# Mutating a minibinder against an avian Sushi domain-containing protein

The surface in question belongs to a Sushi domain-containing protein from Neognathae birds. It consists mainly of strands and loops, with lysines and arginines among serines and prolines. The binder is an 89-residue miniprotein.

Target: MYFSCAFCFLAAGCGTPTILSFAELSKEYKNQTVFPVGKTVKYTCQPGYVKHPQISPTIMCLENQTWSEAQEFCKRRRCDHPGEPENGRVIVTTDLFFGSTVNYTCNEGHRLVGTSQRQCVTSSSGPRVRWSGDVPVCQSKYVVAGAEQPDKKPNTARED

Starting binder: GYTREEVVKIIEETVKEVAKKFGFKVENVEDEDDELAFEFSSDKIDQEVWVLIDKYDWDVEYWLGKQLIRFAPLENLKEDLEEIFKKVQ

Predicted complex (target, then binder):
Amino acid sequence: MYFSCAFCFLAAGCGTPTILSFAELSKEYKNQTVFPVGKTVKYTCQPGYVKHPQISPTIMCLENQTWSEAQEFCKRRRCDHPGEPENGRVIVTTDLFFGSTVNYTCNEGHRLVGTSQRQCVTSSSGPRVRWSGDVPVCQSKYVVAGAEQPDKKPNTARED
Amino acid sequence: GYTREEVVKIIEETVKEVAKKFGFKVENVEDEDDELAFEFSSDKIDQEVWVLIDKYDWDVEYWLGKQLIRFAPLENLKEDLEEIFKKVQ
Repeated sequence: MYFSCAFCFLAAGCGTPTILSFAELSKEYKNQTVFPVGKTVKYTCQPGYVKHPQISPTIMCLENQTWSEAQEFCKRRRCDHPGEPENGRVIVTTDLFFGSTVNYTCNEGHRLVGTSQRQCVTSSSGPRVRWSGDVPVCQSKYVVAGAEQPDKKPNTARED
Repeated sequence: GYTREEVVKIIEETVKEVAKKFGFKVENVEDEDDELAFEFSSDKIDQEVWVLIDKYDWDVEYWLGKQLIRFAPLENLKEDLEEIFKKVQ
């Protein structure tokens, strides 16, 4: 019996559970390296994510001794609308979820002061998400500080 | 049944009552379209406690700093928050 089992050192189950970008394995499993067929393991969503209400945050060791594919049981948190500067616009190219970026442009006759891009990120002290940095400022090009620029009249046919 | 505004008001009253009972200060209340969030502090700990409540599913997340420590349904809010405030101090 024992000698037969030594030569039948078939995998007793699955190895280390799948590493996911959006979730980490619950701490109760962190020191376990072999899992029997039929065992389920649980994950906890990373900061910036929230559990999907309808999907169990688990995977199972299948009979072929591989882990089942993880469903998307964590969804990205959504930032609020990032806001627009006076005399400018925000451009949302993808979405407002964690990790996404937005870009800013200024109306004709204004220049952007600050950063032109903000990203939906986790806060420094907690789990909430917010847009990085501040909304930039769209500053008029015709202020005193721009005296080196010619006075640009609205009816000039050049690029405005 | 209760409207969403009535539920939010009851939640706010509940968390503020429990915070006062356990010596936690309510540092911030963020009432967003999709989420209601509370930040609590205490002189006894150097991390903040956060309670985040999904306004669609009414699931509650309890955080100590950036560590998720509990995920539970809203109906257990008072008992869960009491237990957490006791445990982290």

All structures here are computer models, and every effect on binding is predicted from them, not measured. Mutations are always in the binder, and each mutant is compared with the parent sequence, meaning the best design so far. The starting binder has no reliable docked position.

## The first and fifth strands

What E30D does to predicted binding is essentially nothing. It shortens an acidic side chain in the first strand, but neither version docks convincingly, so there are no contacts to compare. E30 stays.

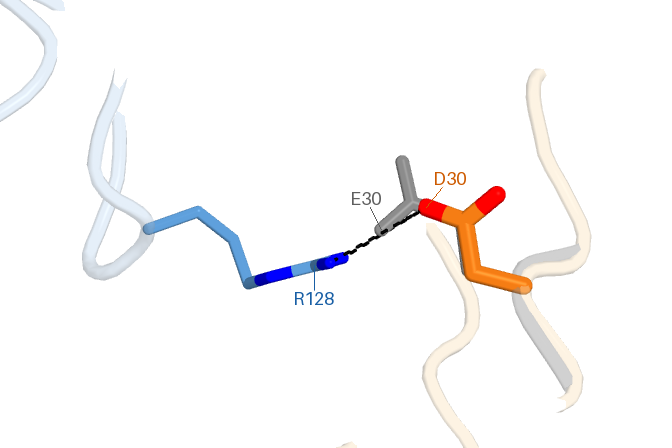
E30D near target R128, with the old binder overlaid on the new pose; close-ups show old side chains in gray, new ones in orange and target residues in blue. Dashes in these pictures mark polar contacts in a single prediction; only those that persist from model to model count as bonds in the text.

All told, the F71D mutant is predicted to bind much more strongly. The complex now has a defined pose, in which D71 on the fifth strand forms a salt bridge with target K42. Phenylalanine cannot pair with that charge, which plausibly explains the gain. This becomes the parent sequence.

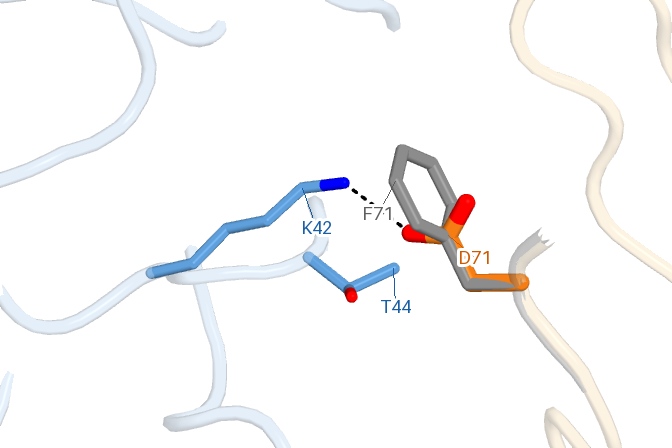
F71D beside target K42 and T44, with the old binder overlaid on the new pose.

## The central strands and the loop at position 34

Next is W63I, which is expected to bind far more weakly than the parent sequence. W63, on the fourth strand, rests against target P47 and P127, and with isoleucine the pose becomes uncertain. Prolines stack well on aromatic rings, and a smaller, branched side chain probably cannot cover the same surface.

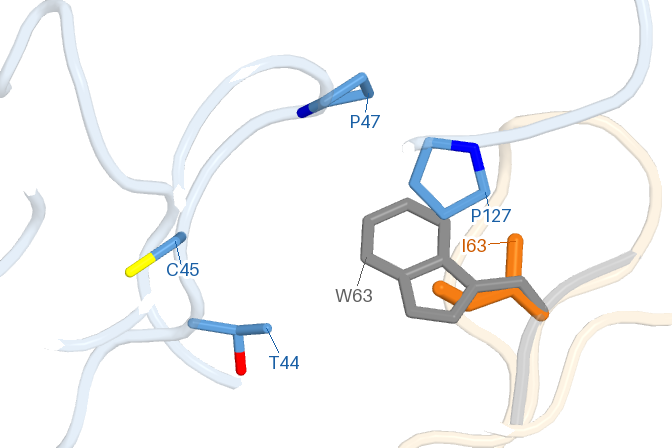
W63I overlaid on the parent's pose, near target T44, C45, P47 and P127.

Once A37D and D71Y are in the sequence, predicted affinity is much lower. In the parent, second-strand A37 lies against target R128 and D71 pairs with K42, whereas the mutant has no dependable pose. Returning to an aromatic at 71 is a reasonable suspect, but A37D could contribute too.

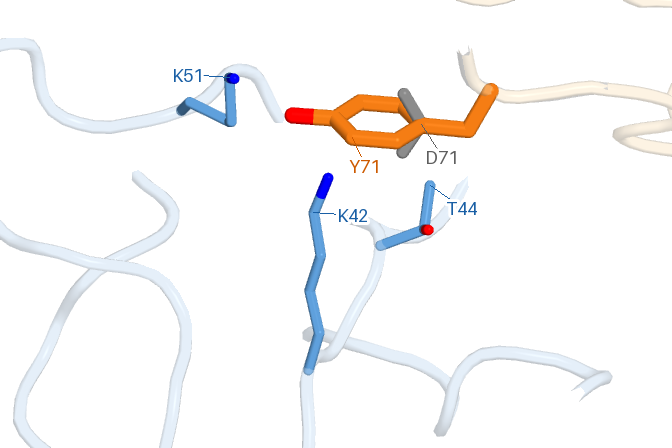
D71Y overlaid on the parent's pose, near target K42, T44 and K51.

With the loop mutation D34E, modelled affinity rises. D34 forms a salt bridge with target K75, while the longer E34 only grazes it in this model, so the contacts do not explain the gain. D34E joins F71D in the parent sequence.

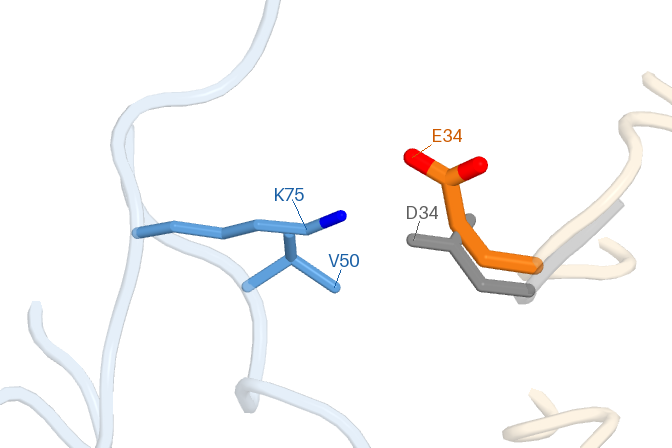
D34E beside target V50 and K75.

## Around the target's R77 and R128

What E35Y does to predicted binding is reduce it sharply. E35, on the second strand, makes salt bridges with target R77 and R128, and the tyrosine mutant has no settled pose. A negative charge between these arginines seems hard to replace.

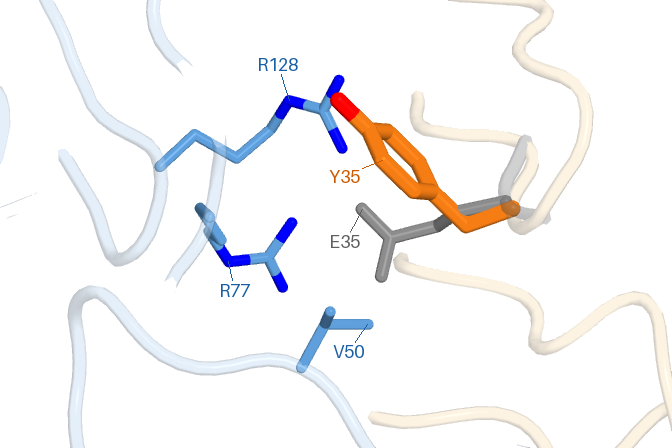
E35Y overlaid on the parent's pose, near target V50, R77 and R128.

Taken together, E35M and D59W give a binder predicted to bind far more weakly. They remove the charge that pairs with R77 and R128, along with the salt bridge from fourth-strand D59 to target K51. The docking becomes unreliable, and the two contributions cannot be separated.

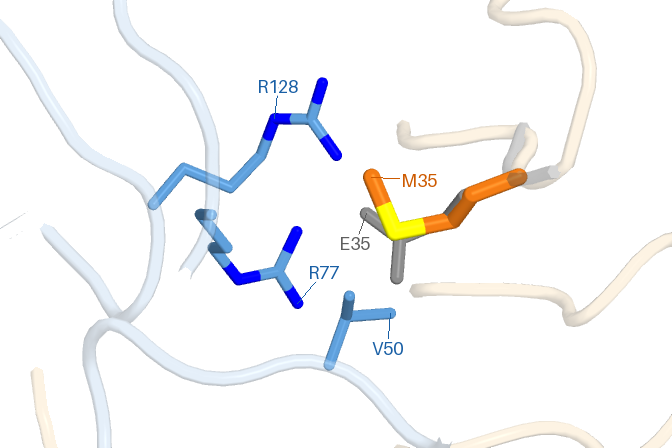
E35M overlaid on the parent's pose, near target V50, R77 and R128.

Next comes L52K, with binding expected to be much weaker than the parent's. L52, on the third strand, sits against target P127 and R128, and the mutant lacks a trustworthy pose. Lysine probably spoils that nonpolar fit while bringing positive charge toward an arginine.

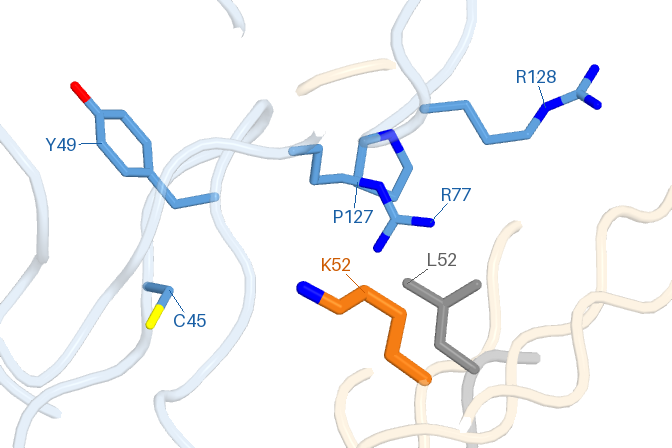
L52K with target residues including R77, P127 and R128.

## The fifth strand and the loop before it

Once Q67K and L68A are in place, predicted affinity is higher. Q67 has no consistent target contact, while K67 sits near target K27, a like charge that should be unfavorable. Trimming L68 to alanine leaves only light contact with target T44 and K27, and binder W63 now also leans on T44. The smaller residue may let the tryptophan settle in, though neither mutation is tested alone. Both are carried forward.

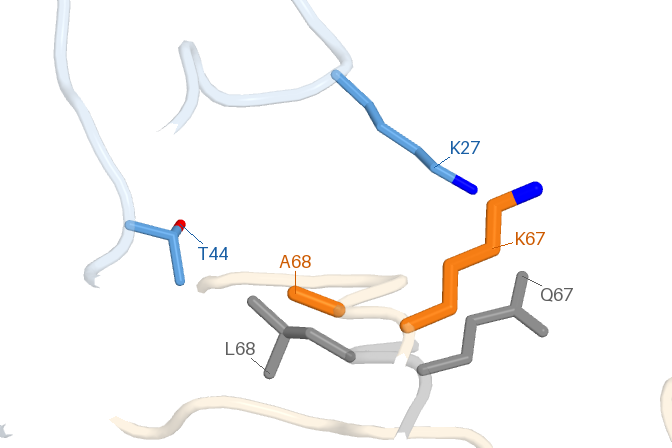
Q67K and L68A beside target K27 and T44.

With K66S, the binder's computed affinity falls steeply. K66 reaches from its loop to hydrogen-bond with target T122 and the S123 backbone, and it lies along S124 and G126. Serine only brushes this region, and binder E39, E48 and W50 lose their contacts with target S125. Lysine's reach appears to help seat the whole target loop.

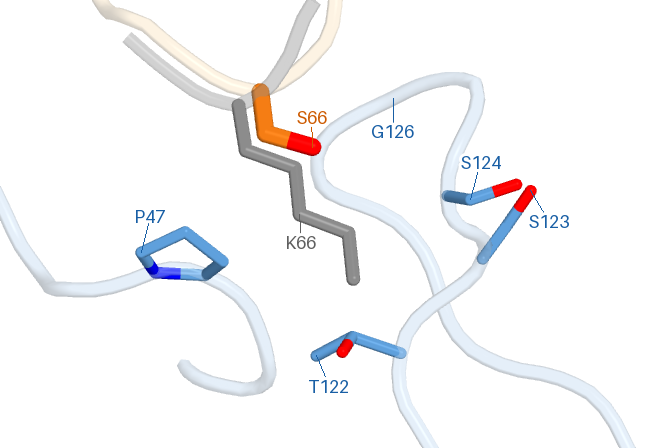
K66S with target P47, T122, S123, S124 and G126.

## The acidic residues and their neighbors

What E35A with K67Y does to predicted binding is weaken it greatly. Tyrosine removes the like charge near target K27, but alanine gives up the salt bridges to R77 and R128, and no clear pose remains. This fits the other changes at 35, although K67Y may share the blame.

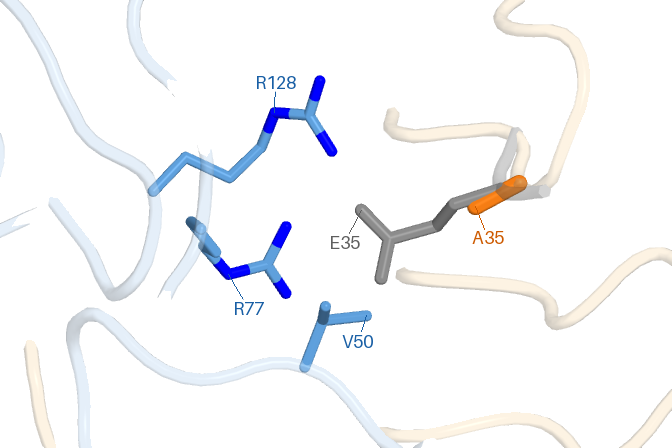
E35A overlaid on the parent's pose, near target V50, R77 and R128.

Overall, the D54L and E61D mutant is predicted to bind much more weakly. Third-strand D54 trades its salt bridge with target K51 for a glancing leucine contact with V50 and K51. Shortening fourth-strand E61 ends a faint contact with target T44. The parent's E34–K75 and D59–K42 salt bridges (binder residue first) also disappear, as does W63's contact with T44. The lost charge at 54 is a plausible cause, but it is not isolated.

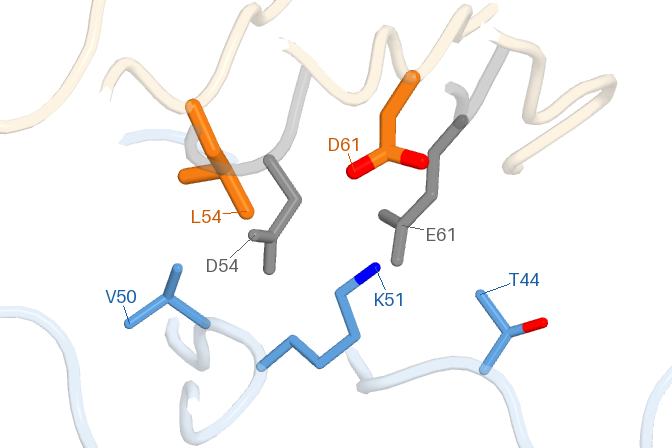
D54L and E61D with target T44, V50 and K51.

E32Q with E61T is expected to bind far more weakly than the parent sequence. First-strand E32 pairs with target R128 despite sitting near acidic D80, while glutamine hardly engages either. T61 loses the slight T44 contact, binder W50 loses its hydrogen bond to S125, and L52 comes off R128. Any relief from repulsion seems outweighed, though either mutation could be responsible.

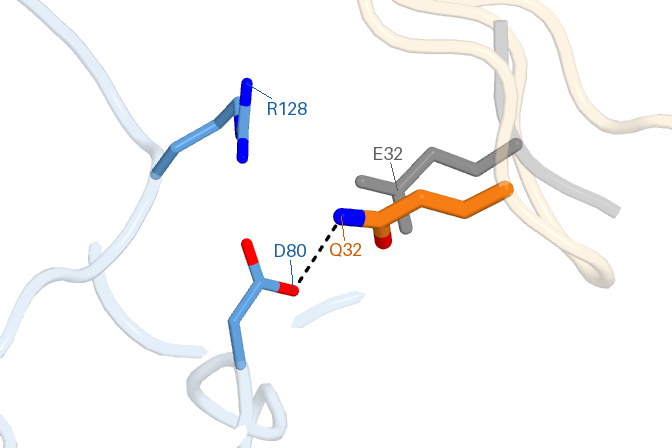
E32Q beside target D80 and R128.

## Toward the target's P53 and serine-rich loop

Once Y56E is in the sequence, modelled affinity is much lower. The loop tyrosine rests on target P53, whereas glutamate finds no lasting partner. New salt bridges join binder E61 to target R77 and binder K67 to target E24, but E34 loses K75, and E39 and E48 lose S125. The binder appears to shift without this ring contact.

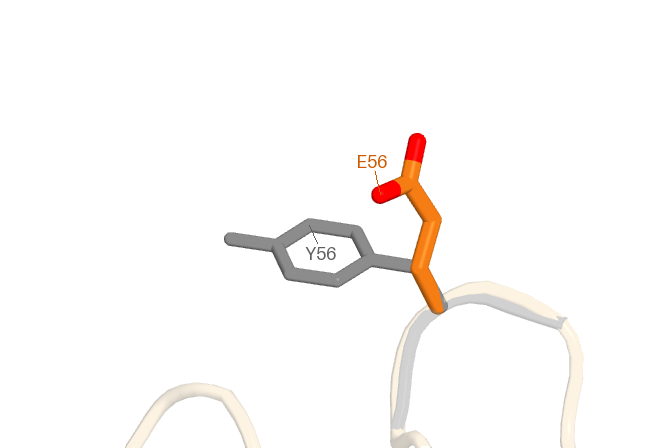
Y56E with the old binder overlaid on the new pose and no target residue close enough to draw.

With E35L, predicted affinity drops heavily. Leucine cannot form the salt bridges to target R77 and R128, and the pose is again uncertain. As with tyrosine, the missing negative charge is the likeliest explanation.

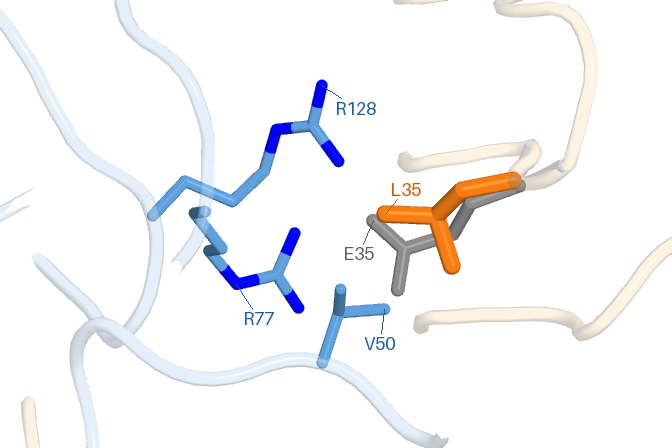
E35L overlaid on the parent's pose, near target V50, R77 and R128.

What E32L and K66A do to computed binding is reduce it greatly. L32 keeps only marginal contact with target R128, and A66 skims S124 to G126 without lysine's hydrogen bonds. Binder A37 loses R128, while E39 and E48 lose S125. The pattern resembles K66S, although the two mutations cannot be disentangled here.

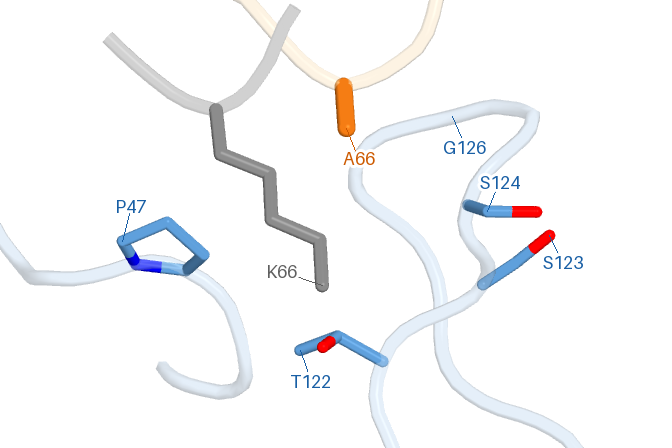
K66A with target P47, T122, S123, S124 and G126.

All told, the E48H mutant is predicted to bind about as well as its parent. Either side chain on the third strand lies against target S125, suggesting that this contact does not need a negative charge. E48 stays.

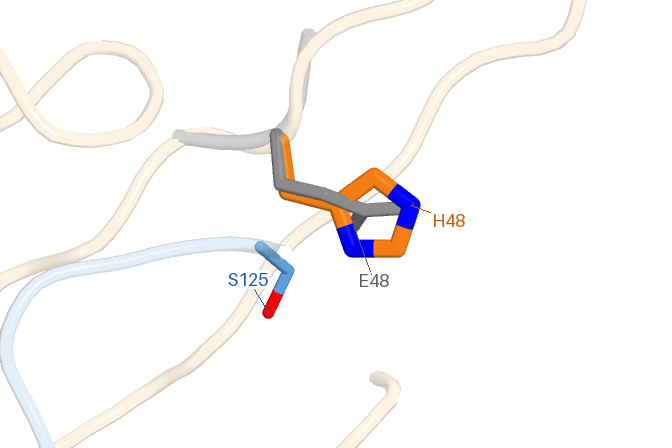
E48H beside target S125.

## The whole interface

The best design carries D34E, Q67K, L68A and F71D. It has a confidently modelled interface and is predicted to bind far better than the starting binder.

Final binder: GYTREEVVKIIEETVKEVAKKFGFKVENVEDEDEELAFEFSSDKIDQEVWVLIDKYDWDVEYWLGKKAIRDAPLENLKEDLEEIFKKVQ

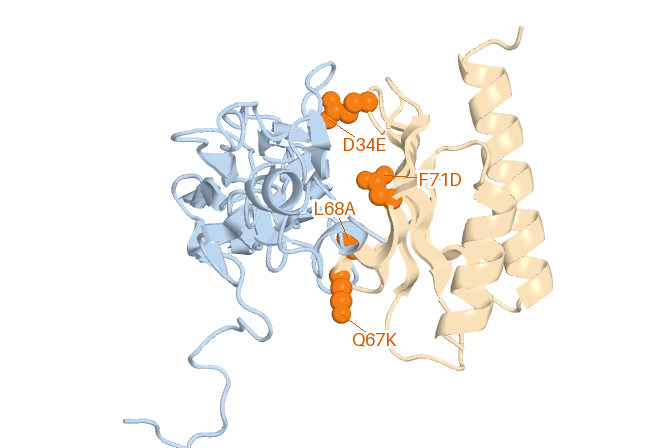
The final complex, with the target in pale blue, the binder in pale orange and side chains that differ from the start as orange spheres.

The predictions favor acidic side chains facing the target's basic ones. The clearest cases are D71 opposite K42 and E35 between R77 and R128, with glutamate also preferred over aspartate at 34, near K75. With less direct support, the final model pairs binder E30 and E32 with R128, D54 and D57 with K51, and D59 with K42.

Over the target's prolines, they favor rings and nonpolar bulk: W63 on P47 and P127, Y56 on P53, and L52 on P127 and R128. The serine-rich loop suits the long, hydrogen-bonding K66, with binder W50 and E39 holding S125. Position 48 tolerates histidine, and K67 with A68 is favored as a pair.

By these predictions, the things to avoid are an uncharged residue at 35, an aromatic at 71, a shorter side chain at 63 or 66, and charge in place of the nonpolar contacts at 52 and 56.